# Side-chain replacements in a minibinder against GsiA

The target is the glutathione import ATP-binding protein GsiA from Pseudomonadota.

Target sequence: MRDLVTRFDIRGGLLNRVKSRVHAVEKVSFDLYAGETLALVGESGCGKSTTGRSLLKLVASQGGTLTFDGQRIDHLSGAALAHLRRDIQFIFQDPYASLDPRLTVGFSIMEPLLVHKAMPRREAEQRVAWLLDKVGLLPEHAQRYPHEFSGGQRQRICIARALALNPKVVIADESVSALDVSIQAQIINLMLDLQREFGIAFLFISHDMAVVERISHRVAVMYLGQIVEMGPRQAVFEQPQHPYTRKLMAAVPVADPAHRRRERALLVDEIPSPIHALGDEPEVAPLMEVAPGHFVARHVISAT

Starting binder sequence: MSISDFTHEMRKLGWEYLDGSDKEEVKKKMEKLYENFVADDSYSDKEKQRAAYAYYYYYYNYLLI

Folding the sequences together gives this model.
Amino acid sequence: MRDLVTRFDIRGGLLNRVKSRVHAVEKVSFDLYAGETLALVGESGCGKSTTGRSLLKLVASQGGTLTFDGQRIDHLSGAALAHLRRDIQFIFQDPYASLDPRLTVGFSIMEPLLVHKAMPRREAEQRVAWLLDKVGLLPEHAQRYPHEFSGGQRQRICIARALALNPKVVIADESVSALDVSIQAQIINLMLDLQREFGIAFLFISHDMAVVERISHRVAVMYLGQIVEMGPRQAVFEQPQHPYTRKLMAAVPVADPAHRRRERALLVDEIPSPIHALGDEPEVAPLMEVAPGHFVARHVISAT
Amino acid sequence: MSISDFTHEMRKLGWEYLDGSDKEEVKKKMEKLYENFVADDSYSDKEKQRAAYAYYYYYYNYLLI
Repeated sequence: MRDLVTRFDIRGGLLNRVKSRVHAVEKVSFDLYAGETLALVGESGCGKSTTGRSLLKLVASQGGTLTFDGQRIDHLSGAALAHLRRDIQFIFQDPYASLDPRLTVGFSIMEPLLVHKAMPRREAEQRVAWLLDKVGLLPEHAQRYPHEFSGGQRQRICIARALALNPKVVIADESVSALDVSIQAQIINLMLDLQREFGIAFLFISHDMAVVERISHRVAVMYLGQIVEMGPRQAVFEQPQHPYTRKLMAAVPVADPAHRRRERALLVDEIPSPIHALGDEPEVAPLMEVAPGHFVARHVISAT
Repeated sequence: MSISDFTHEMRKLGWEYLDGSDKEEVKKKMEKLYENFVADDSYSDKEKQRAAYAYYYYYYNYLLI
């Protein structure tokens, strides 16, 4: 992805006129590789979910290019878009609401295969049983309904459904945040095992830095619709450079206490809003490579 | 309307789209159902997030293939 821009209009008044604009994503660029987890992190409202939805083409973007397997896909429609959707799948944080409670979980896992006409029904039934085993459930669970499962089991079912089409990329948006800590670890281990077996590329969207440290190979830190720091997990966790990244890392147990620095306080009254008046464009700071593969946005040191 | 009913209706509309009736009319029905749900202040933020997931799942996998 290169220079992604996604904006939303805020309307009001008696004529429902555009009064302001949310700059949810402003010139975000990154690559994602087979067998790799890129974690996209930041506080609520930083633009991380909007980035994920823009990649899926679920929201309109106003700029940027998206390339998949060497082909530009940002303008695809029809049959070409349908091919893309087999290869790029997603899971979100609350699995209960995405499963139709009137269907068996086996049918819900099979349904994408039927919709995409990917295989005959008998073959699809066999793939459902195989997928249930891969996510640590039993083939006979296919005959049960969503309410008969725990939150962790429902998340395993949604993972199975996302894998049904054998995707190359899975976008996981806060996919473990609603789960107990012990169940989070189980789902993280499952996702890593599946990635290792199938070469899946994950875009993992989370605000929980402890989870991110366990699952990611690379980390991209978002602030107010922009990436402010990106690099290998170890570099971002052990040598954070951007003030915002250092603040986020202060809430995580230090992997190397000898390198922990006191966070400089960010002045709270200096946190800019992503909401801008029409014609008022946000400043976009370019990323600078400070070490091999480690990039940091030029930043105003306002805590001085 | 409950979030379970919303999810069920979104799935039904997804299949109606695939069955080849007036595809644009069905697409508008799905979009309007979602817009009405999220505009209704009687639903919690959590319920609106759950509705978003269901809507985007069926929109993504059903409407554009």

All structures and binding effects described here are computed predictions, not measurements.

## Variant 1: p.His8Phe

Is p.His8Phe an upgrade on the starting design?

Prediction: No, a downgrade. In binder helix 1, His8 hydrogen-bonds to target Asp100 and Arg102. Phenylalanine only rests against Arg102, and its lack of polar ring atoms probably explains the loss. The starting design remains the parent, meaning the best design so far.

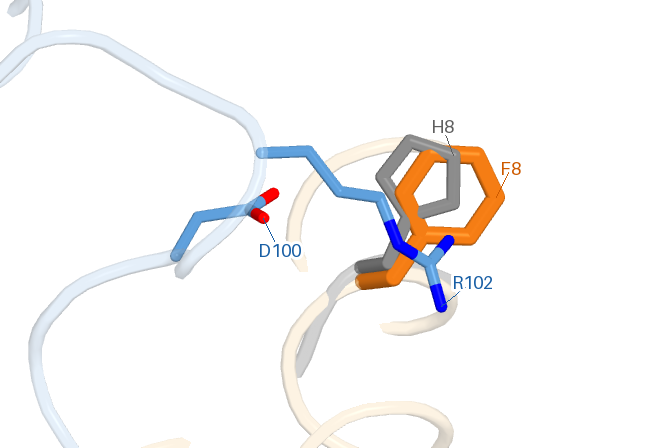
The p.His8Phe site, with the old side chain gray, the new one orange, and target Asp100 and Arg102 blue. In every panel, a dashed line is a polar contact in that particular model; the description keeps to bonds found in a majority of the models.

## Variant 2: p.Tyr53Glu and p.Asn61Leu

Do p.Tyr53Glu and p.Asn61Leu leave binding better or worse than the parent's?

Prediction: Better. In binder helix 3, Glu53 gives up tyrosine's contacts with target Phe90, Ile91 and Ser98 but hydrogen-bonds to the backbone of Gln93 and Asp94. Binder Leu61 trades a hydrogen bond to target Gln89 for packing against Glu111, Pro112 and Val115, plausibly burying nonpolar surface. Neither replacement can be credited alone, and both carry forward.

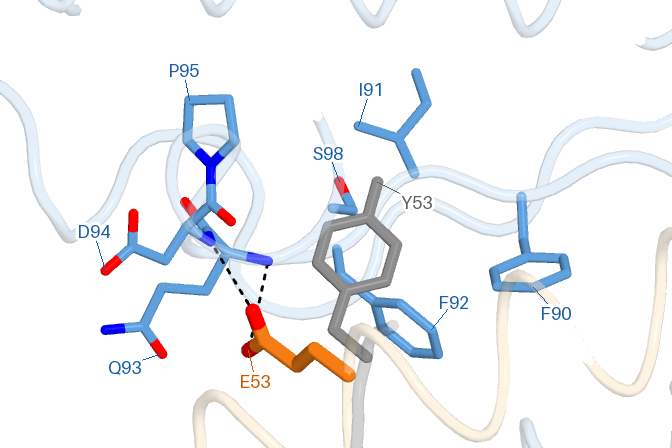
Replacement p.Tyr53Glu beside target Phe90, Phe92, Gln93 and Asp94.

## Variant 3: p.Leu18Val

Does p.Leu18Val improve, impair or maintain binding?

Prediction: It likely maintains it. The shorter helix 1 side chain hardly reaches target Val115, while binder Trp15 gains contact with target Leu114. Leucine's packing seems dispensable or compensated. The parent stays.

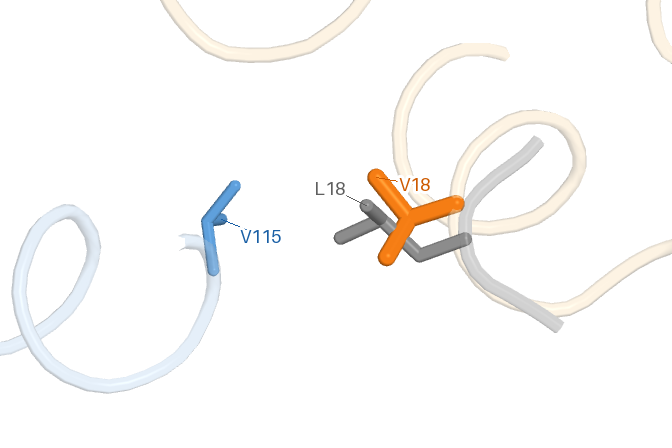
Replacement p.Leu18Val near target Val115.

## Variant 4: p.Leu61Phe

Claim: the p.Leu61Phe variant binds better than the parent. Agree or disagree?

Prediction: Disagree; it binds far worse. The ring keeps target Pro112 but exchanges Glu111 and Val115 for Gln89 and His116, and binder Tyr62 stops packing against target Glu111. Shape apparently matters here as well as hydrophobicity. The binder keeps Leu61.

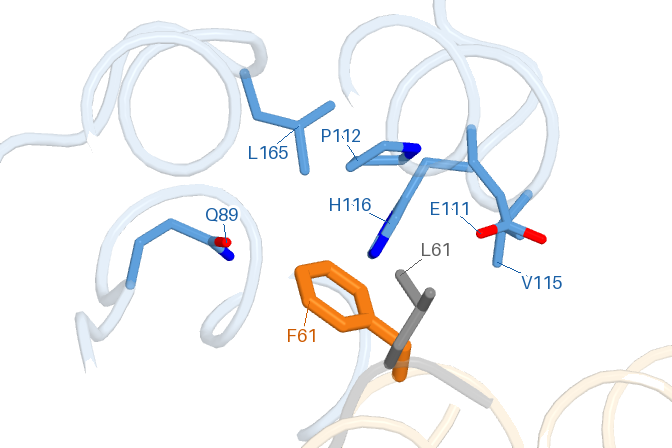
Replacement p.Leu61Phe among target Gln89, Glu111, Pro112, Val115 and His116.

## Variant 5: p.Glu53His

What is the expected affinity change for p.Glu53His?

Prediction: None to speak of. Histidine still lies against target Phe92 and Gln93 but loses glutamate's hydrogen bonds to the target backbone. Neither those bonds nor the negative charge seems essential. The parent is unchanged.

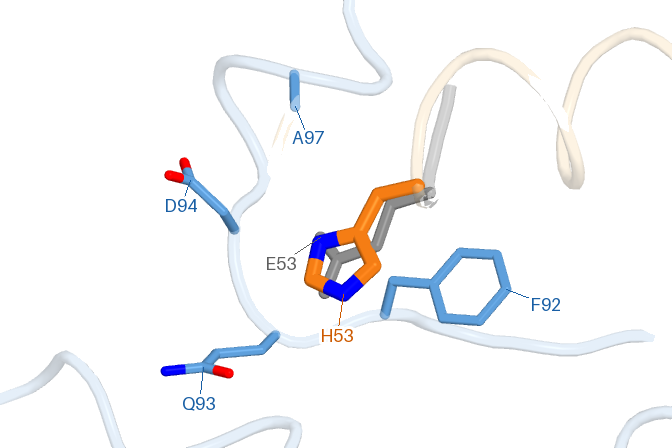
Replacement p.Glu53His beside target Phe92, Gln93 and Asp94.

## Variant 6: p.Leu18Gln

Does p.Leu18Gln improve binding to the target?

Prediction: No, it is roughly neutral. Glutamine preserves contact with target Val115 and hydrogen-bonds to its backbone, while binder Ile65 picks up target His116. The new bond may only repay the cost of stripping water from the amide. Binder Leu18 stays.

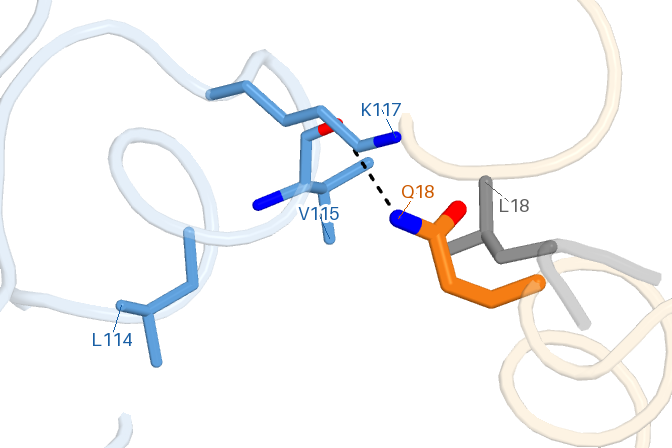
Replacement p.Leu18Gln near target Leu114, Val115 and Lys117.

## Variant 7: p.Tyr60Lys

Is p.Tyr60Lys an upgrade?

Prediction: Yes, an upgrade. This helix 3 lysine loses target Leu58 but retains packing against Leu56 and Phe90, and it hydrogen-bonds to the backbone of Arg85 and Ile88. A flexible hydrocarbon stem tipped with an amine may suit this mix of nonpolar side chains and carbonyls better than a rigid ring. Lys60 joins the parent.

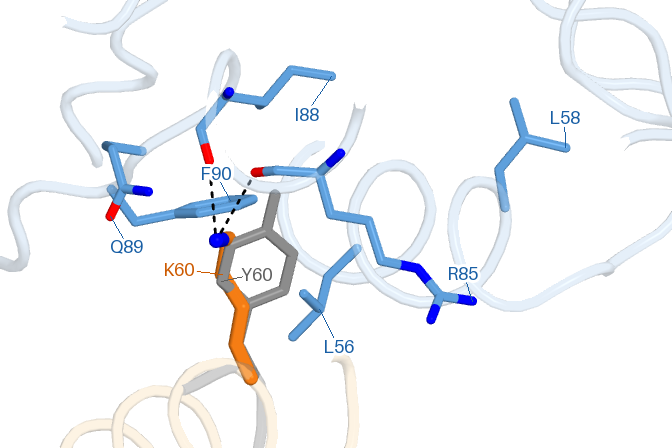
Replacement p.Tyr60Lys among target Leu56, Arg85, Ile88 and Phe90.

## Variant 8: p.Glu53Thr and p.Leu61Met

Is binding better or worse with p.Glu53Thr and p.Leu61Met?

Prediction: Much worse. Binder Thr53 touches target Phe92 and Ala97 but loses Gln93 and the backbone hydrogen bonds. Binder Met61 misses target Pro112, and binder Tyr62 no longer packs against target Glu111. Since histidine shed the same bonds without penalty, altered packing is the likelier cause, though either replacement could be responsible. Neither is kept.

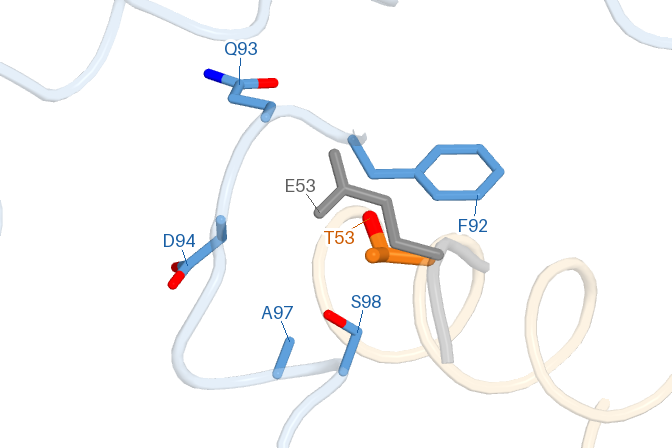
Replacement p.Glu53Thr beside target Phe92, Gln93 and Ala97.

## Variant 9: p.Arg50Gln

Would p.Arg50Gln improve, impair or maintain binding?

Prediction: It likely improves it. At this helix 3 position, a salt bridge to target Asp94 becomes a neutral hydrogen bond, with packing against Asp94 and Ala97 preserved. The contacts alone do not explain the gain; glutamine may cost less to desolvate and hold still. Gln50 enters the parent.

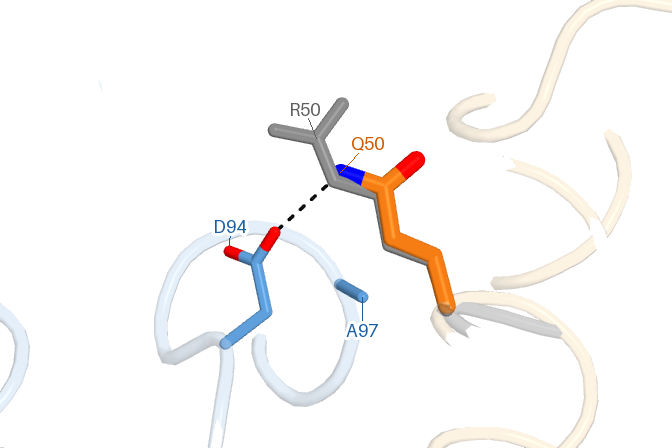
Replacement p.Arg50Gln beside target Asp94 and Ala97.

## Variant 10: p.Ile3Leu and p.Leu61Asp

Claim: p.Ile3Leu with p.Leu61Asp makes a better binder. Agree or disagree?

Prediction: Disagree; it binds far worse. Binder position 3 has no lasting target contact with either side chain, whereas Asp61 forfeits all of leucine's packing. Hydrogen bonds from binder Tyr57 to target Arg161 and from binder Lys60 to target Arg85 also disappear. A carboxylate probably suits the largely nonpolar patch beside target Glu111 poorly. The parent stands.

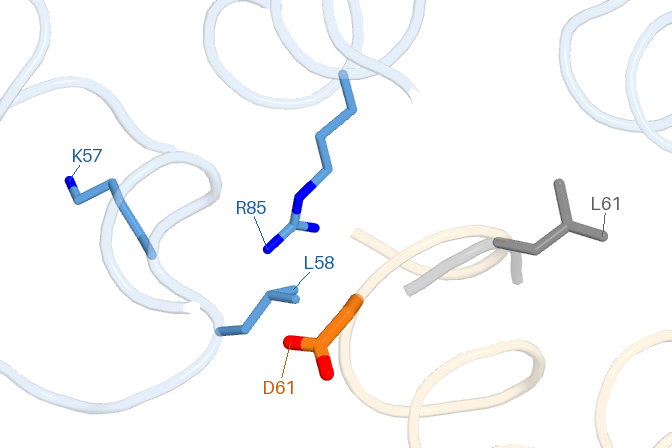
Replacement p.Leu61Asp, with the old binder laid onto the new pose and target Lys57, Leu58 and Arg85 drawn.

## Variant 11: p.Arg11Phe and p.Tyr62Arg

What affinity change is expected from p.Arg11Phe with p.Tyr62Arg?

Prediction: A large decrease. In binder helix 1, Phe11 meets target Leu103, Phe107 and Glu111 but loses arginine's Asp100 contact and Glu111 salt bridge. In helix 3, binder Arg62 forms its own salt bridge to target Glu111 in place of tyrosine's hydrogen bond. Relocating the charge apparently cannot reproduce the original arrangement, though the two effects are not separable. Both replacements are dropped.

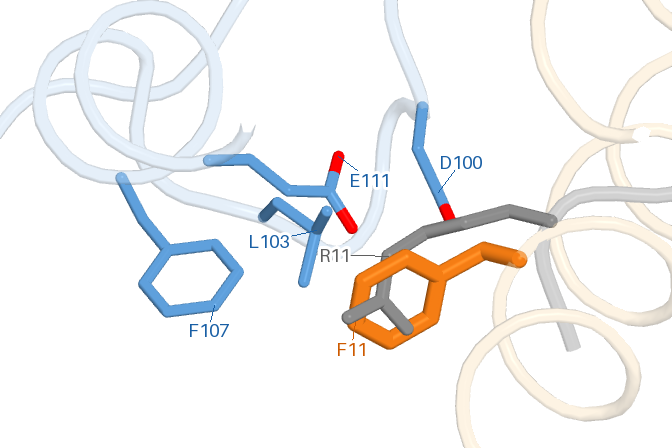
Replacement p.Arg11Phe among target Asp100, Leu103, Phe107 and Glu111.

## Variant 12: p.Leu18Val and p.Lys60Tyr

Do p.Leu18Val and p.Lys60Tyr improve binding?

Prediction: No, they make it much worse. Binder Val18 again only grazes target Val115. Binder Tyr60 touches more of the target, including Leu58, but lacks lysine's hydrogen bond to the Arg85 backbone. Valine alone was neutral earlier and lysine beat tyrosine, so position 60 is the likelier cause. Neither carries forward.

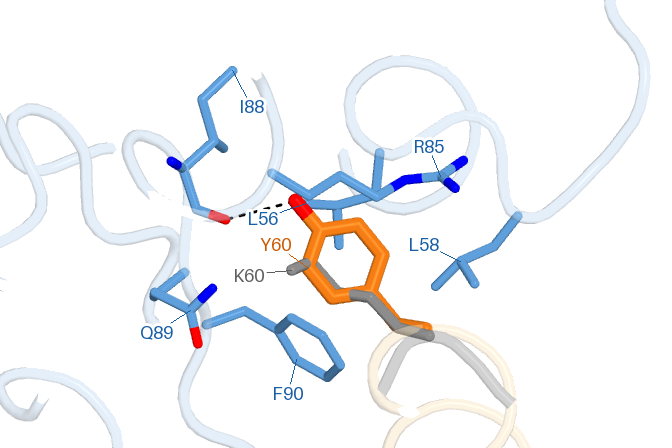
Replacement p.Lys60Tyr among target Leu56, Leu58, Arg85, Ile88 and Phe90.

## Variant 13: p.Ser4Gly and p.Tyr56Leu

Is p.Ser4Gly with p.Tyr56Leu an upgrade?

Prediction: Yes, an upgrade. Binder position 4, in helix 1, only brushes target Pro101 before and after. In helix 3, the new leucine contacts target Arg53 and Leu56 as tyrosine did, and neighbouring binder Tyr57 gains target Ser98. Smaller side chains may let the binder settle more comfortably, but neither replacement is isolated. Both join the parent.

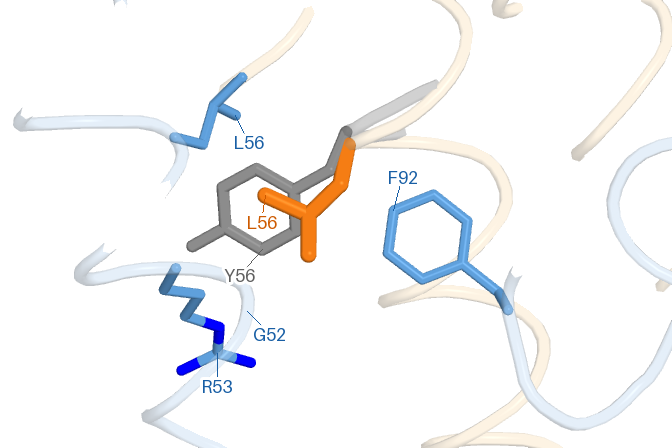
Replacement p.Tyr56Leu near target Arg53, Leu56 and Phe92.

## Variant 14: p.His8Trp

Does p.His8Trp leave binding better or worse?

Prediction: Worse. Tryptophan leans on target Arg102 but loses the hydrogen bond and packing with Asp100, much as phenylalanine did. Binder Lys23 also comes near the like-charged target Arg85. The bond to target Asp100 again looks valuable, and binder His8 stays.

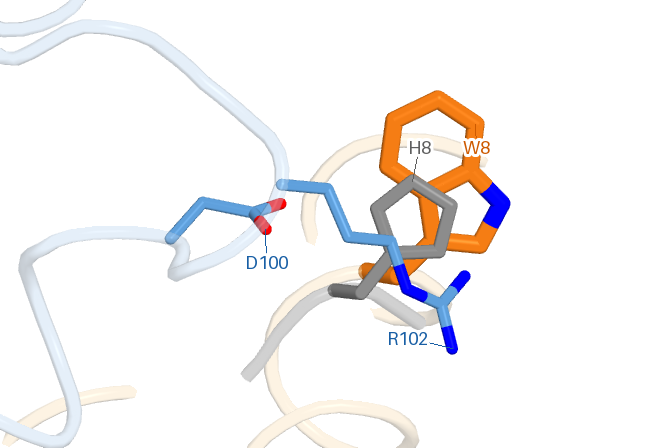
Replacement p.His8Trp beside target Asp100 and Arg102.

## Variant 15: p.Glu53Arg and p.Leu64Glu

Do p.Glu53Arg and p.Leu64Glu improve, impair or maintain binding?

Prediction: They likely impair it. The new arginine touches target Phe92 and hydrogen-bonds to Gln93 but loses the bond to the Asp94 backbone. In the binder's terminal loop, Glu64 loses target Ala60 and meets Arg85 through packing and a backbone hydrogen bond, without a salt bridge. Either new charge may be poorly compensated. The parent is retained.

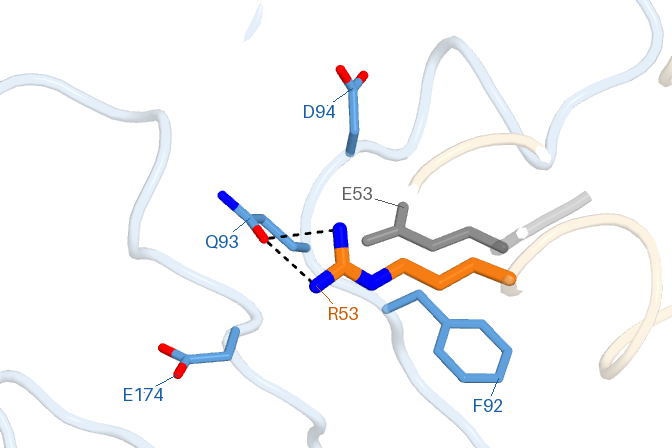
Replacement p.Glu53Arg near target Phe92, Gln93, Asp94 and Glu174.

## Variant 16: p.Leu61Asn and p.Leu63Val

Claim: p.Leu61Asn with p.Leu63Val beats the parent. Agree or disagree?

Prediction: Disagree; it binds worse. Binder Asn61 only skims target Gln89, Val115 and His116, while binder position 63, also in helix 3, makes no persistent contact either way. Losing leucine's fit against target Glu111, Pro112 and Val115 probably outweighs the new contacts of binder Trp15. Neither replacement is adopted.

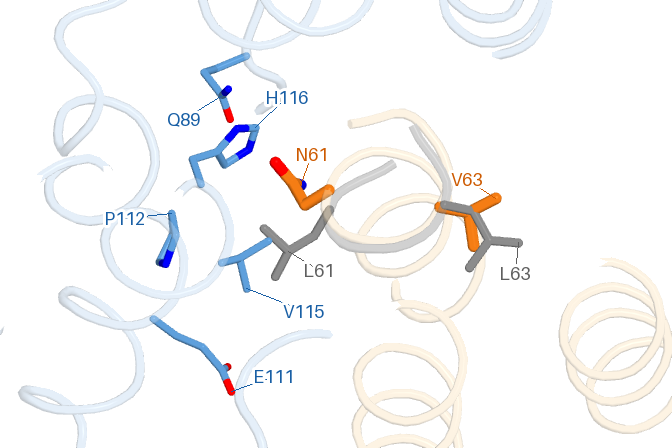
Replacements p.Leu61Asn and p.Leu63Val, shown with target Gln89, Glu111, Pro112, Val115 and His116.

## The final design and what GsiA wants

Variant 13 is the best overall and is predicted to bind far better than the start, with a confidently modelled interface. It carries p.Ser4Gly, p.Arg50Gln, p.Tyr53Glu, p.Tyr56Leu, p.Tyr60Lys and p.Asn61Leu.

Final binder sequence: MSIGDFTHEMRKLGWEYLDGSDKEEVKKKMEKLYENFVADDSYSDKEKQQAAEAYLYYYKLYLLI

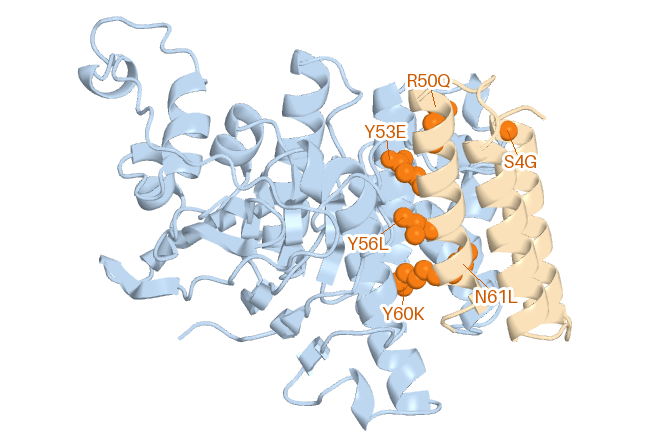
The final complex, with the target pale blue, the binder pale orange and side chains that differ from the start as orange spheres.

On binder helix 3, the predictions favor leucine at 61 against target Pro112 and Val115, lysine at 60 reaching the backbone of target Arg85 and Ile88, and glutamine at 50 beside target Asp94. Binder position 53 accepts glutamate or histidine against target Phe92 and Gln93. Binder Leu56 and Gly4 are supported only as a pair, and binder Tyr57, which hydrogen-bonds to target Arg161, is untested.

On helix 1, they favor histidine at 8 bonding to target Asp100, and keeping binder Arg11 with its helix 3 partner Tyr62 around target Glu111. Binder position 18 tolerates leucine, valine or glutamine.

The predictions disfavor larger aromatics at binder positions 8 and 61 and tyrosine at 60. Methionine, aspartate and asparagine at 61 also look best avoided, although each comes paired with another replacement. Overall, side chains of matching size and polarity fare better than added bulk.